# Fitting a minibinder to a mixed surface on a DUF4258 protein

How does a small helical protein cover greasy side chains without stranding the charges beside them? Our target, a DUF4258 domain-containing protein from Gemmatimonadota, poses this problem: its site mixes aromatic rings and valines with acidic, basic and polar groups across strands and loops.

Target sequence: MGFSEAKRVVVAALRKGNFEHEARETLAEKNLLAVGDVDASEVAGLVLKTRSEDYGESPHHWDQSVVVHTFTPTVREERWYIKVYFVETDGEDRKAMFISVHRAGD

Starting 93-residue minibinder: SAEEEAVRRQKLREPIHFYATGFFGFSRESRDRFVDLLYENRDIVADVVREMAAEDREMKQILLMAFRSLEERSTDPERRALYRRLVRVVEAV

Here is the predicted structure of the unmutated complex.
């Protein structure tokens, strides 16, 4: 998928509300979007500000064929960690499944 | 032991959620891994999915759709019987 396309797809999913969250025991600490501490517009802004050197891909630990996209922008002197993967749905849209949305140190 | 089994049940919830939520959008290889997960844990999986469905109506429907698809597509009688059982368990919630 690559950086530019991943960025575009994540931002589109956030703007359309086509996203959900991976279940985790530590959700409140690791996913501020899921608990409502940040909203989708704020997260889209963080993704848009991510530089190519602050983007990575890795296999999902449950399934190595599922690609996890990681965005680690620094915005207003705070480093963010955003981890997401995509699930295809009917039609044109891909649902974004957020694993992490948090600041460094959180 | 009962403690070891409880840990197994708790640890099974996250990967079931992951595979079921992505079931129709994932590759064949990913669906096969889900099938293996269900079969490897066939002694406890019905209790786990019953609880997950009872806690979340959307998860109930997600699980039903995945298990019905697996039952319809499976050619292995033992695995098909497992999927049929899982459909019945989730439907009853």
């Amino acid at each position: 998928m690559g950086f530019s396309e991943a960025k575009r797809v994540v931002v589109a999913a956030l703007r359309k509300g086509n996203f959900e969250h991976e279940a985790r025991e530590t959700l409140a600490e690791k996913n501020l979007l899921a608990v409502g501490d940040v909203d989708a517009s704020e997260v889209a802004g963080l993704v848009l500000k991510t530089r190519s050197e602050d983007y990575g891909e890795s296999p999902h630990h449950w399934d190595q064929s599922v690609v996890v996209h990681t965005f680690t922008p620094t915005v207003r002197e705070e480093r963010w960690y955003i981890k997401v993967y995509f699930v295809e749905t009917d039609g044109e849209d891909r649902k974004a499944m957020f694993i992490s949305v948090h600041r460094a140190g959180d | 032991s009962a403690e070891e089994e409880a840990v197994r049940r708790q640890k099974l919830r996250e990967p079931i959620h992951f595979y079921a939520t992505g079931f129709f959008g994932f590759s064949r290889e990913s669906r096969d891994r889900f099938v293996d997960l269900l079969y490897e844990n066939r002694d406890i999986v019905a209790d786990v999915v019953r609880e997950m469905a009872a806690e979340d109506r959307e998860m109930k429907q997600i699980l039903l759709m995945a298990f019905r698809s697996l039952e319809e597509r499976s050619t292995d009688p033992e695995r098909r019987a497992l999927y049929r059982r899982l459909v019945r368990v989730v439907e009853a919630v």

All structures and outcomes here come from a structural model, so they are plausible predictions that no measurement has verified. Each candidate mutates the best binder so far, called the parent, and is compared with it.

## 1. Positions 14 and 27

Mutating glutamate 14 to isoleucine and serine 27 to leucine is strongly disfavored by the calculation. In the parent's first helix, Glu14 lies against target Ala23, Arg24 and Trp62 and hydrogen-bonds to the backbone of Glu25, despite their like charges. Binder Ser27, in a loop, grazes target Ser65. The candidate has no reliable docked arrangement, and either mutation could be responsible.

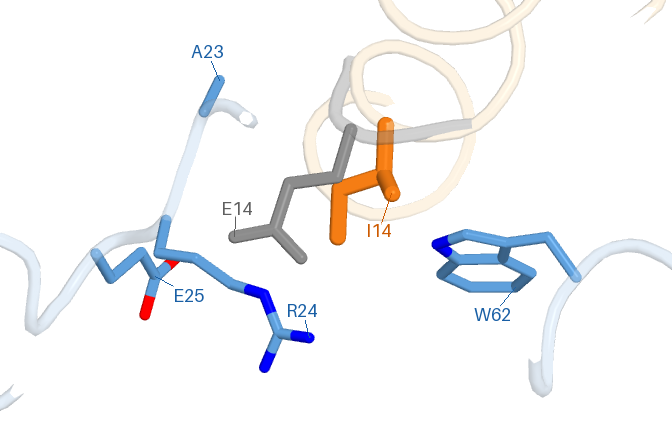
Glutamate 14 to isoleucine, overlaid on the parent's pose near target Ala23, Arg24, Glu25 and Trp62, with the old side chain gray, the new one orange and target residues blue. Here and below, any dashes link polar atoms that lie close in one sampled model; the text follows the consensus of the predictions, so the two can differ.

## 2. Positions 14 and 25

Changing glutamate 14 to phenylalanine and glycine 25 to alanine outperforms the parent in silico. The ring gives up the backbone hydrogen bond but removes the like-charge pairing and rests against target Ala23, Arg24, Glu25 and Trp62. Alanine's methyl reaches target Val87 and Glu88, which glycine only brushed. Either may help, and both carry forward.

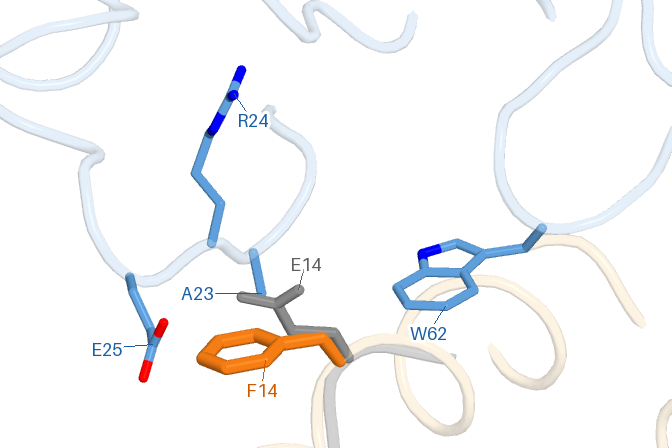
Glutamate 14 to phenylalanine, with target Ala23, Arg24, Glu25 and Trp62.

## 3. Positions 18 and 22

With phenylalanine 18 to tryptophan and glycine 22 to alanine, the candidate ranks far worse. The parent's Phe18 nestles among target His60, Trp62, Asp63, Val66 and Tyr85, while its Gly22 skims target Val87. Both mutations add bulk to the first helix, so crowding could explain why no convincing complex emerges.

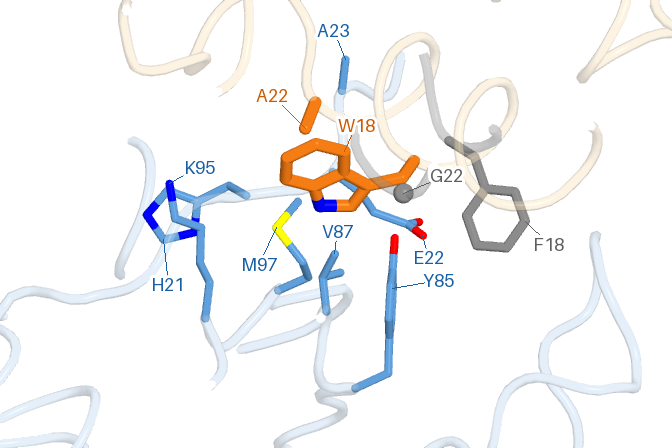
Phenylalanine 18 to tryptophan and glycine 22 to alanine, with target residues including Ala23, Tyr85, Val87 and Met97.

## 4. Positions 14 and 27

Phenylalanine 14 to tyrosine, together with serine 27 to proline, is computed to be favorable. Tyrosine keeps the ring's contacts and adds a hydroxyl in polar surroundings. Proline sits more fully against target Ser65 than serine did and may stiffen the binder's loop. Binder Arg33 also gains a hydrogen bond to that serine. The credit cannot be divided, and both mutations join the parent.

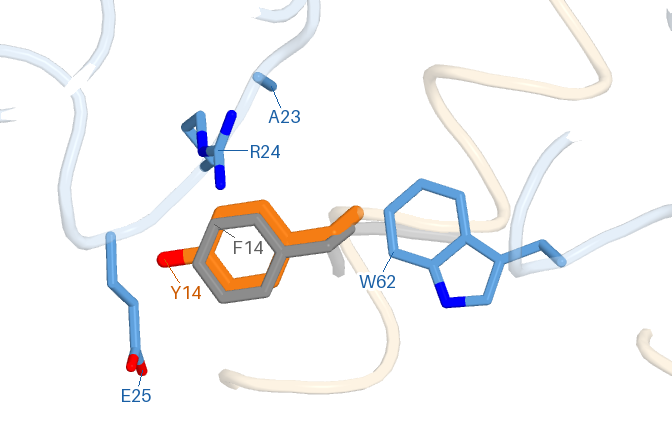
Phenylalanine 14 to tyrosine, with target Ala23, Arg24, Glu25 and Trp62.

## 5. Position 15

Proline 15 to leucine is superior by the score and is kept. Both residues touch target Trp62, but leucine may fit the indole better, and it restores a backbone NH to the helix. Nearby, binder Tyr14 gains a hydrogen bond to the backbone of target Glu25, while binder Tyr19 loses one to the backbone of target Trp62.

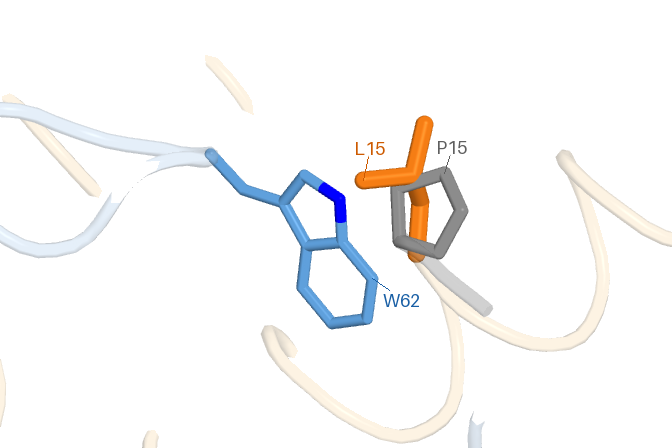
Proline 15 to leucine, beside target Trp62.

## 6. Position 25

Alanine 25 to valine ranks about level with the parent. Alanine at this stage contacts target Val87, and valine extends to Glu88 as well. The larger group seems to fit without adding anything useful, so alanine stays.

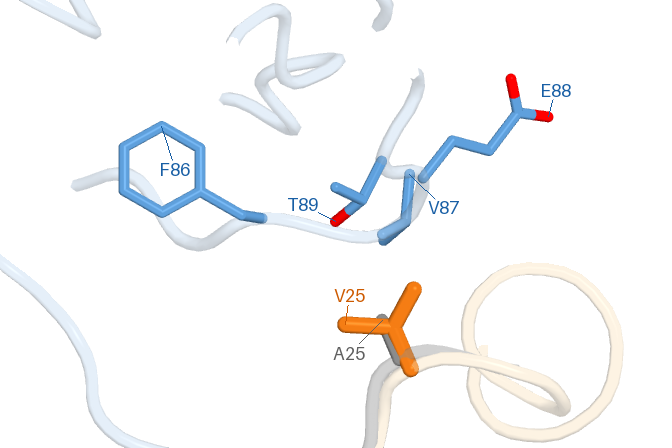
Alanine 25 to valine, with target Phe86, Val87, Glu88 and Thr89.

## 7. Position 14

Tyrosine 14 to arginine underperforms in silico. Arginine still lies along target Ala23, Arg24 and Trp62, but loses both the packing and the backbone hydrogen bond with Glu25. No salt bridge to that glutamate appears, suggesting that a broad ring serves better here than a flexible positive charge.

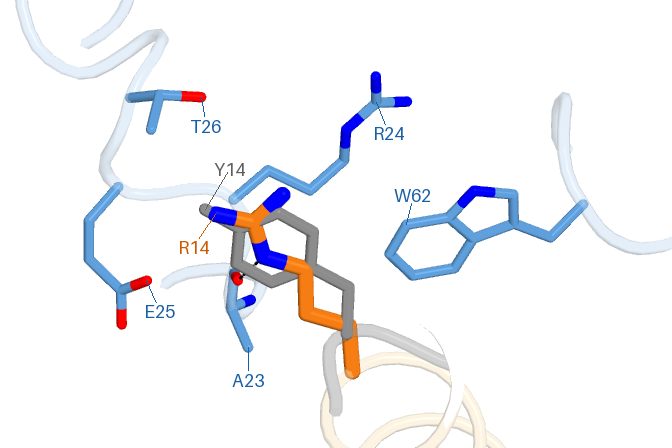
Tyrosine 14 to arginine, with target Ala23 through Thr26 and Trp62.

## 8. Positions 18 and 29

Pairing phenylalanine 18 to methionine with glutamate 29 to alanine ranks much worse, leaving the binder's placement uncertain. Methionine is hydrophobic but offers no flat face to the target's His60, Trp62 and Tyr85. Since binder Glu29, in the second helix, only grazes target Ser65, the missing ring is the likelier cause, though it is not tested alone.

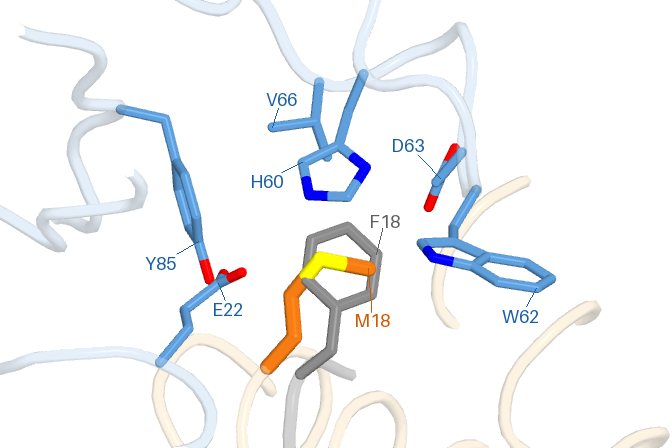
Phenylalanine 18 to methionine, with target Glu22, His60, Trp62, Asp63, Val66 and Tyr85.

## 9. Positions 21 and 33

Threonine 21 to phenylalanine plus arginine 33 to phenylalanine is heavily disfavored by the calculation. The parent's Thr21 lightly meets target Val87 and Met97, and its Arg33 reaches from the second helix to form a salt bridge with target Asp63. No dependable pose remains. One ring may crowd the interface, while the other cannot balance the aspartate's charge.

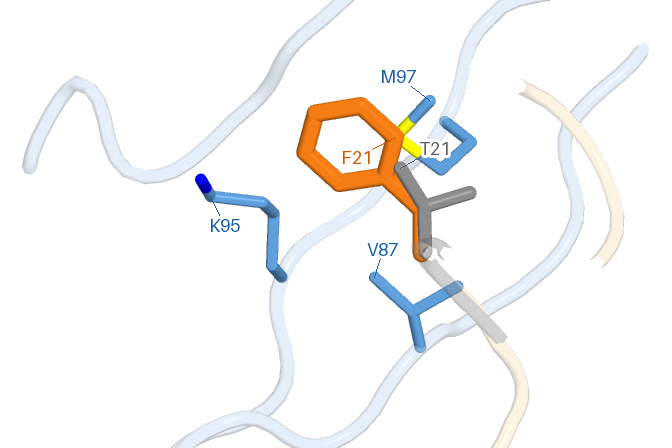
Threonine 21 to phenylalanine, overlaid on the parent's pose near target Val87, Lys95 and Met97.

## 10. Positions 19 and 25

The candidate with tyrosine 19 to alanine and alanine 25 to asparagine is markedly inferior by the score. Binder Tyr19 both leans on and hydrogen-bonds to target Asp63, which alanine cannot reproduce. Asparagine brings a polar amide to where a methyl met target Val87. Either mismatch might account for the unresolved docking.

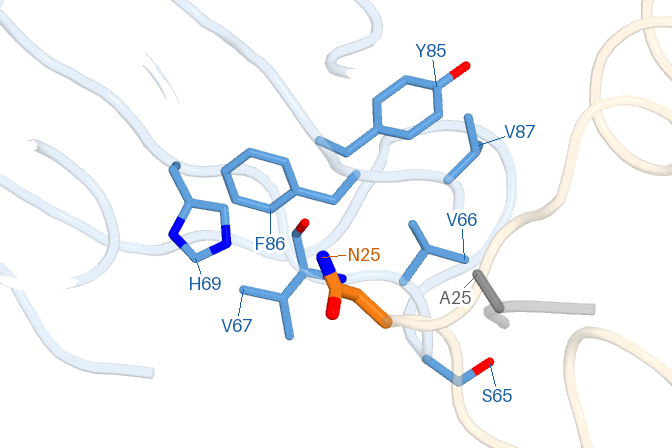
Alanine 25 to asparagine, overlaid on the parent's pose near target residues including Val66, Tyr85, Phe86 and Val87.

## 11. Position 30

Serine 30 to aspartate is computed to be highly unfavorable. From the binder's second helix, serine hydrogen-bonds to target Asp63 and Ser65. Aspartate replaces a small hydrogen-bond donor with a negative charge beside another, and repulsion plausibly explains why this mutation alone leaves no credible pose.

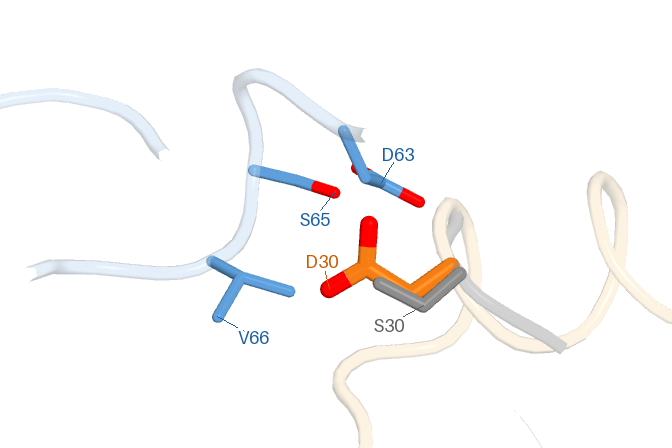
Serine 30 to aspartate, overlaid on the parent's pose near target Asp63, Ser65 and Val66.

## 12. Positions 26 and 33

Changing phenylalanine 26 to isoleucine and arginine 33 to isoleucine underperforms by a wide margin in silico. The binder's loop residue Phe26 covers target Val66, Tyr85 and Val87, a patch that a shorter, branched group may fill poorly. The salt bridge to target Asp63 also becomes impossible. The model cannot place this candidate confidently, and the two effects cannot be separated.

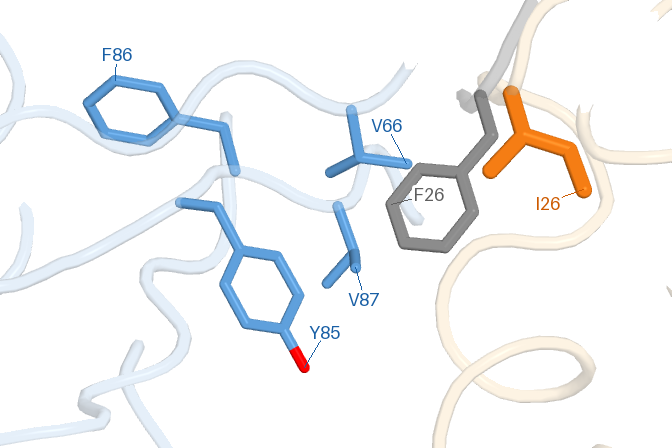
Phenylalanine 26 to isoleucine, overlaid on the parent's pose near target Val66, Tyr85, Phe86 and Val87.

## 13. Positions 22 and 33

Glycine 22 to lysine with arginine 33 to lysine ranks far below the parent, with no trustworthy pose. Lysine at 33 preserves the charge facing target Asp63 but lacks arginine's flat, multiple-donor tip. At 22, it puts a long, charged chain where glycine sat beside target Val87. Either could be at fault.

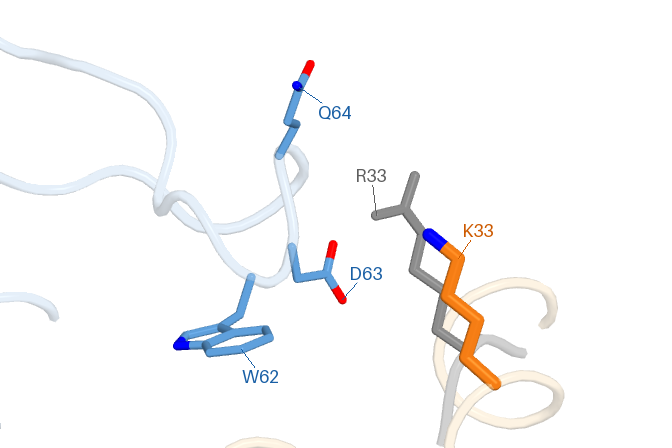
Arginine 33 to lysine, with target Trp62, Asp63 and Gln64.

## 14. Position 17

Histidine 17 to alanine is essentially neutral by the score, so the parent stands. Histidine's contact with target Ala23 disappears and alanine finds no lasting partner, while binder Thr21 settles against target Val87. The histidine contact seems minor or easily offset.

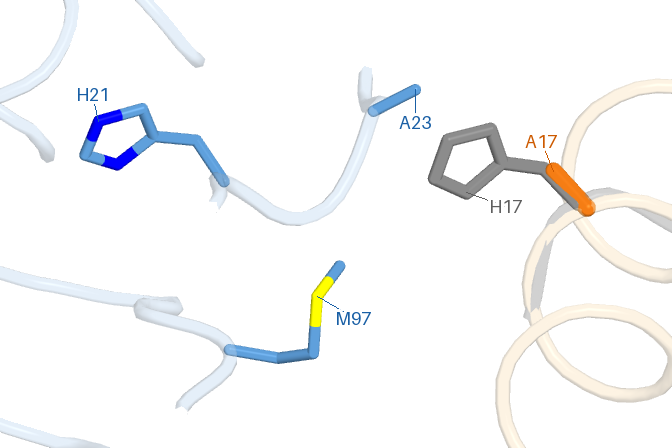
Histidine 17 to alanine, with target His21, Ala23 and Met97.

## 15. Position 17

Histidine 17 to tyrosine is strongly disfavored by the calculation. Yet tyrosine retains the contact with target Ala23, reaches Met97 and hydrogen-bonds to the backbone of the target's His21. These contacts do not explain the drop, a reminder that touching more of the target need not improve a design.

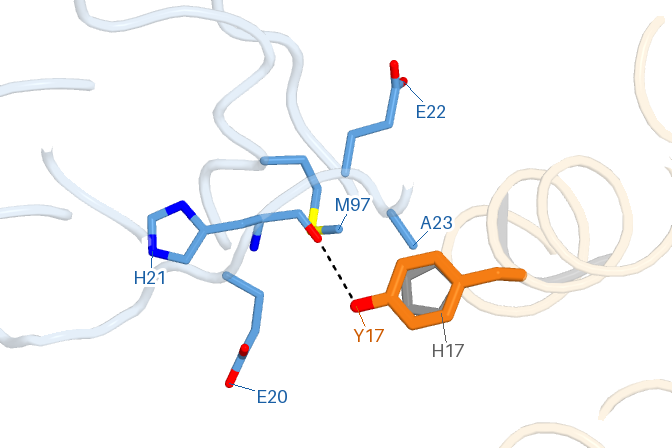
Histidine 17 to tyrosine, with target Glu20 through Ala23 and Met97.

## 16. Positions 26 and 27

Combining phenylalanine 26 to leucine with proline 27 to lysine is greatly inferior by the score. The binder's loop loses both the aromatic ring over target Val66, Tyr85 and Val87 and the rigid proline against Ser65. Poorer coverage, greater flexibility or both may be why its docking becomes uncertain.

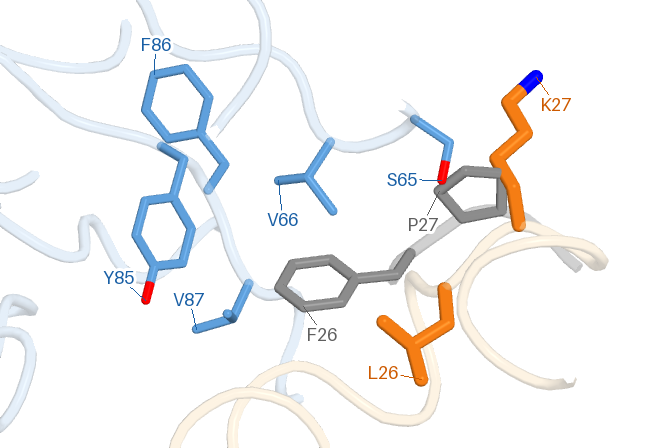
Phenylalanine 26 to leucine and proline 27 to lysine, overlaid on the parent's pose near target Ser65, Val66 and Tyr85 through Val87.

## 17. Position 15

Leucine 15 to methionine ranks worse. Methionine still touches target Trp62, but a salt bridge between Glu58, in the binder's fourth helix, and target Lys95 is lost. Leucine's more compact shape may seat the binder better, although the local contacts do not show how.

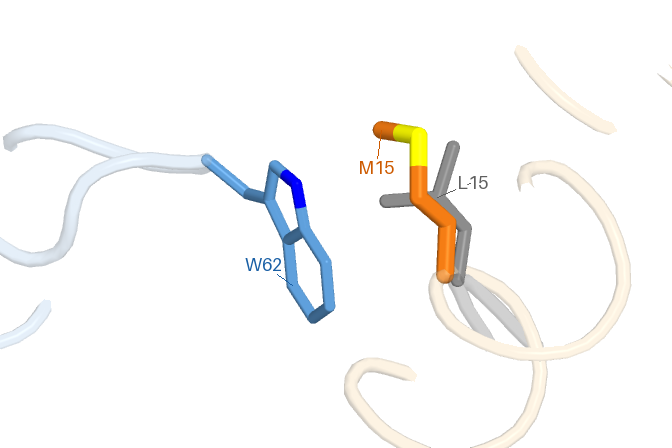
Leucine 15 to methionine, beside target Trp62.

## What the predictions favor at this site

The best design is candidate 5, which carries Tyr14, Leu15, Ala25 and Pro27. It ranks far better than the start, and its interface is predicted with confidence.

Final sequence: SAEEEAVRRQKLRYLIHFYATGFFAFPRESRDRFVDLLYENRDIVADVVREMAAEDREMKQILLMAFRSLEERSTDPERRALYRRLVRVVEAV

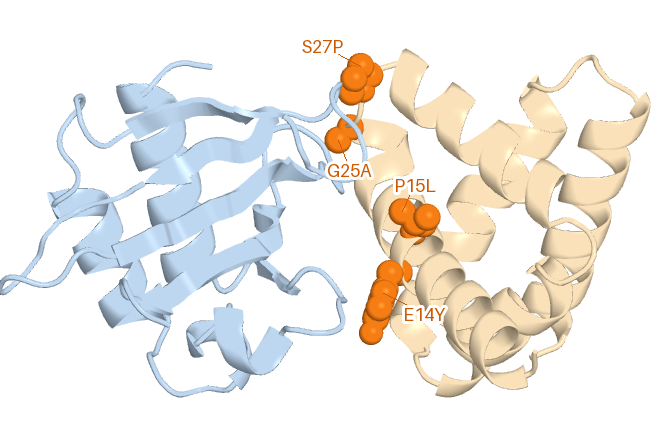
The final complex, with the target pale blue, the binder pale orange and side chains that differ from the start as orange spheres.

The predictions favor an aromatic ring at binder position 14, against the target's Ala23 to Glu25 loop and Trp62, with leucine at 15 on the same tryptophan. They retain binder Phe18 among the target's aromatic residues and Phe26 over its valines and Tyr85, though replacements for these were tested only alongside other mutations. Alanine or valine suits position 25 against target Val87, and proline fits at 27 against target Ser65.

The polar side of the modelled interface centers on target Asp63, met by the hydroxyls of binder Tyr19 and Ser30 and the positive charge of Arg33. Binder Glu58 adds a salt bridge to target Lys95, despite lying near target Glu20.

The clearest choices to avoid are aspartate at binder position 30 and tyrosine at 17, followed by arginine at 14 and methionine at 15. Paired mutations also argue, less directly, against enlarging Gly22 or replacing Arg33.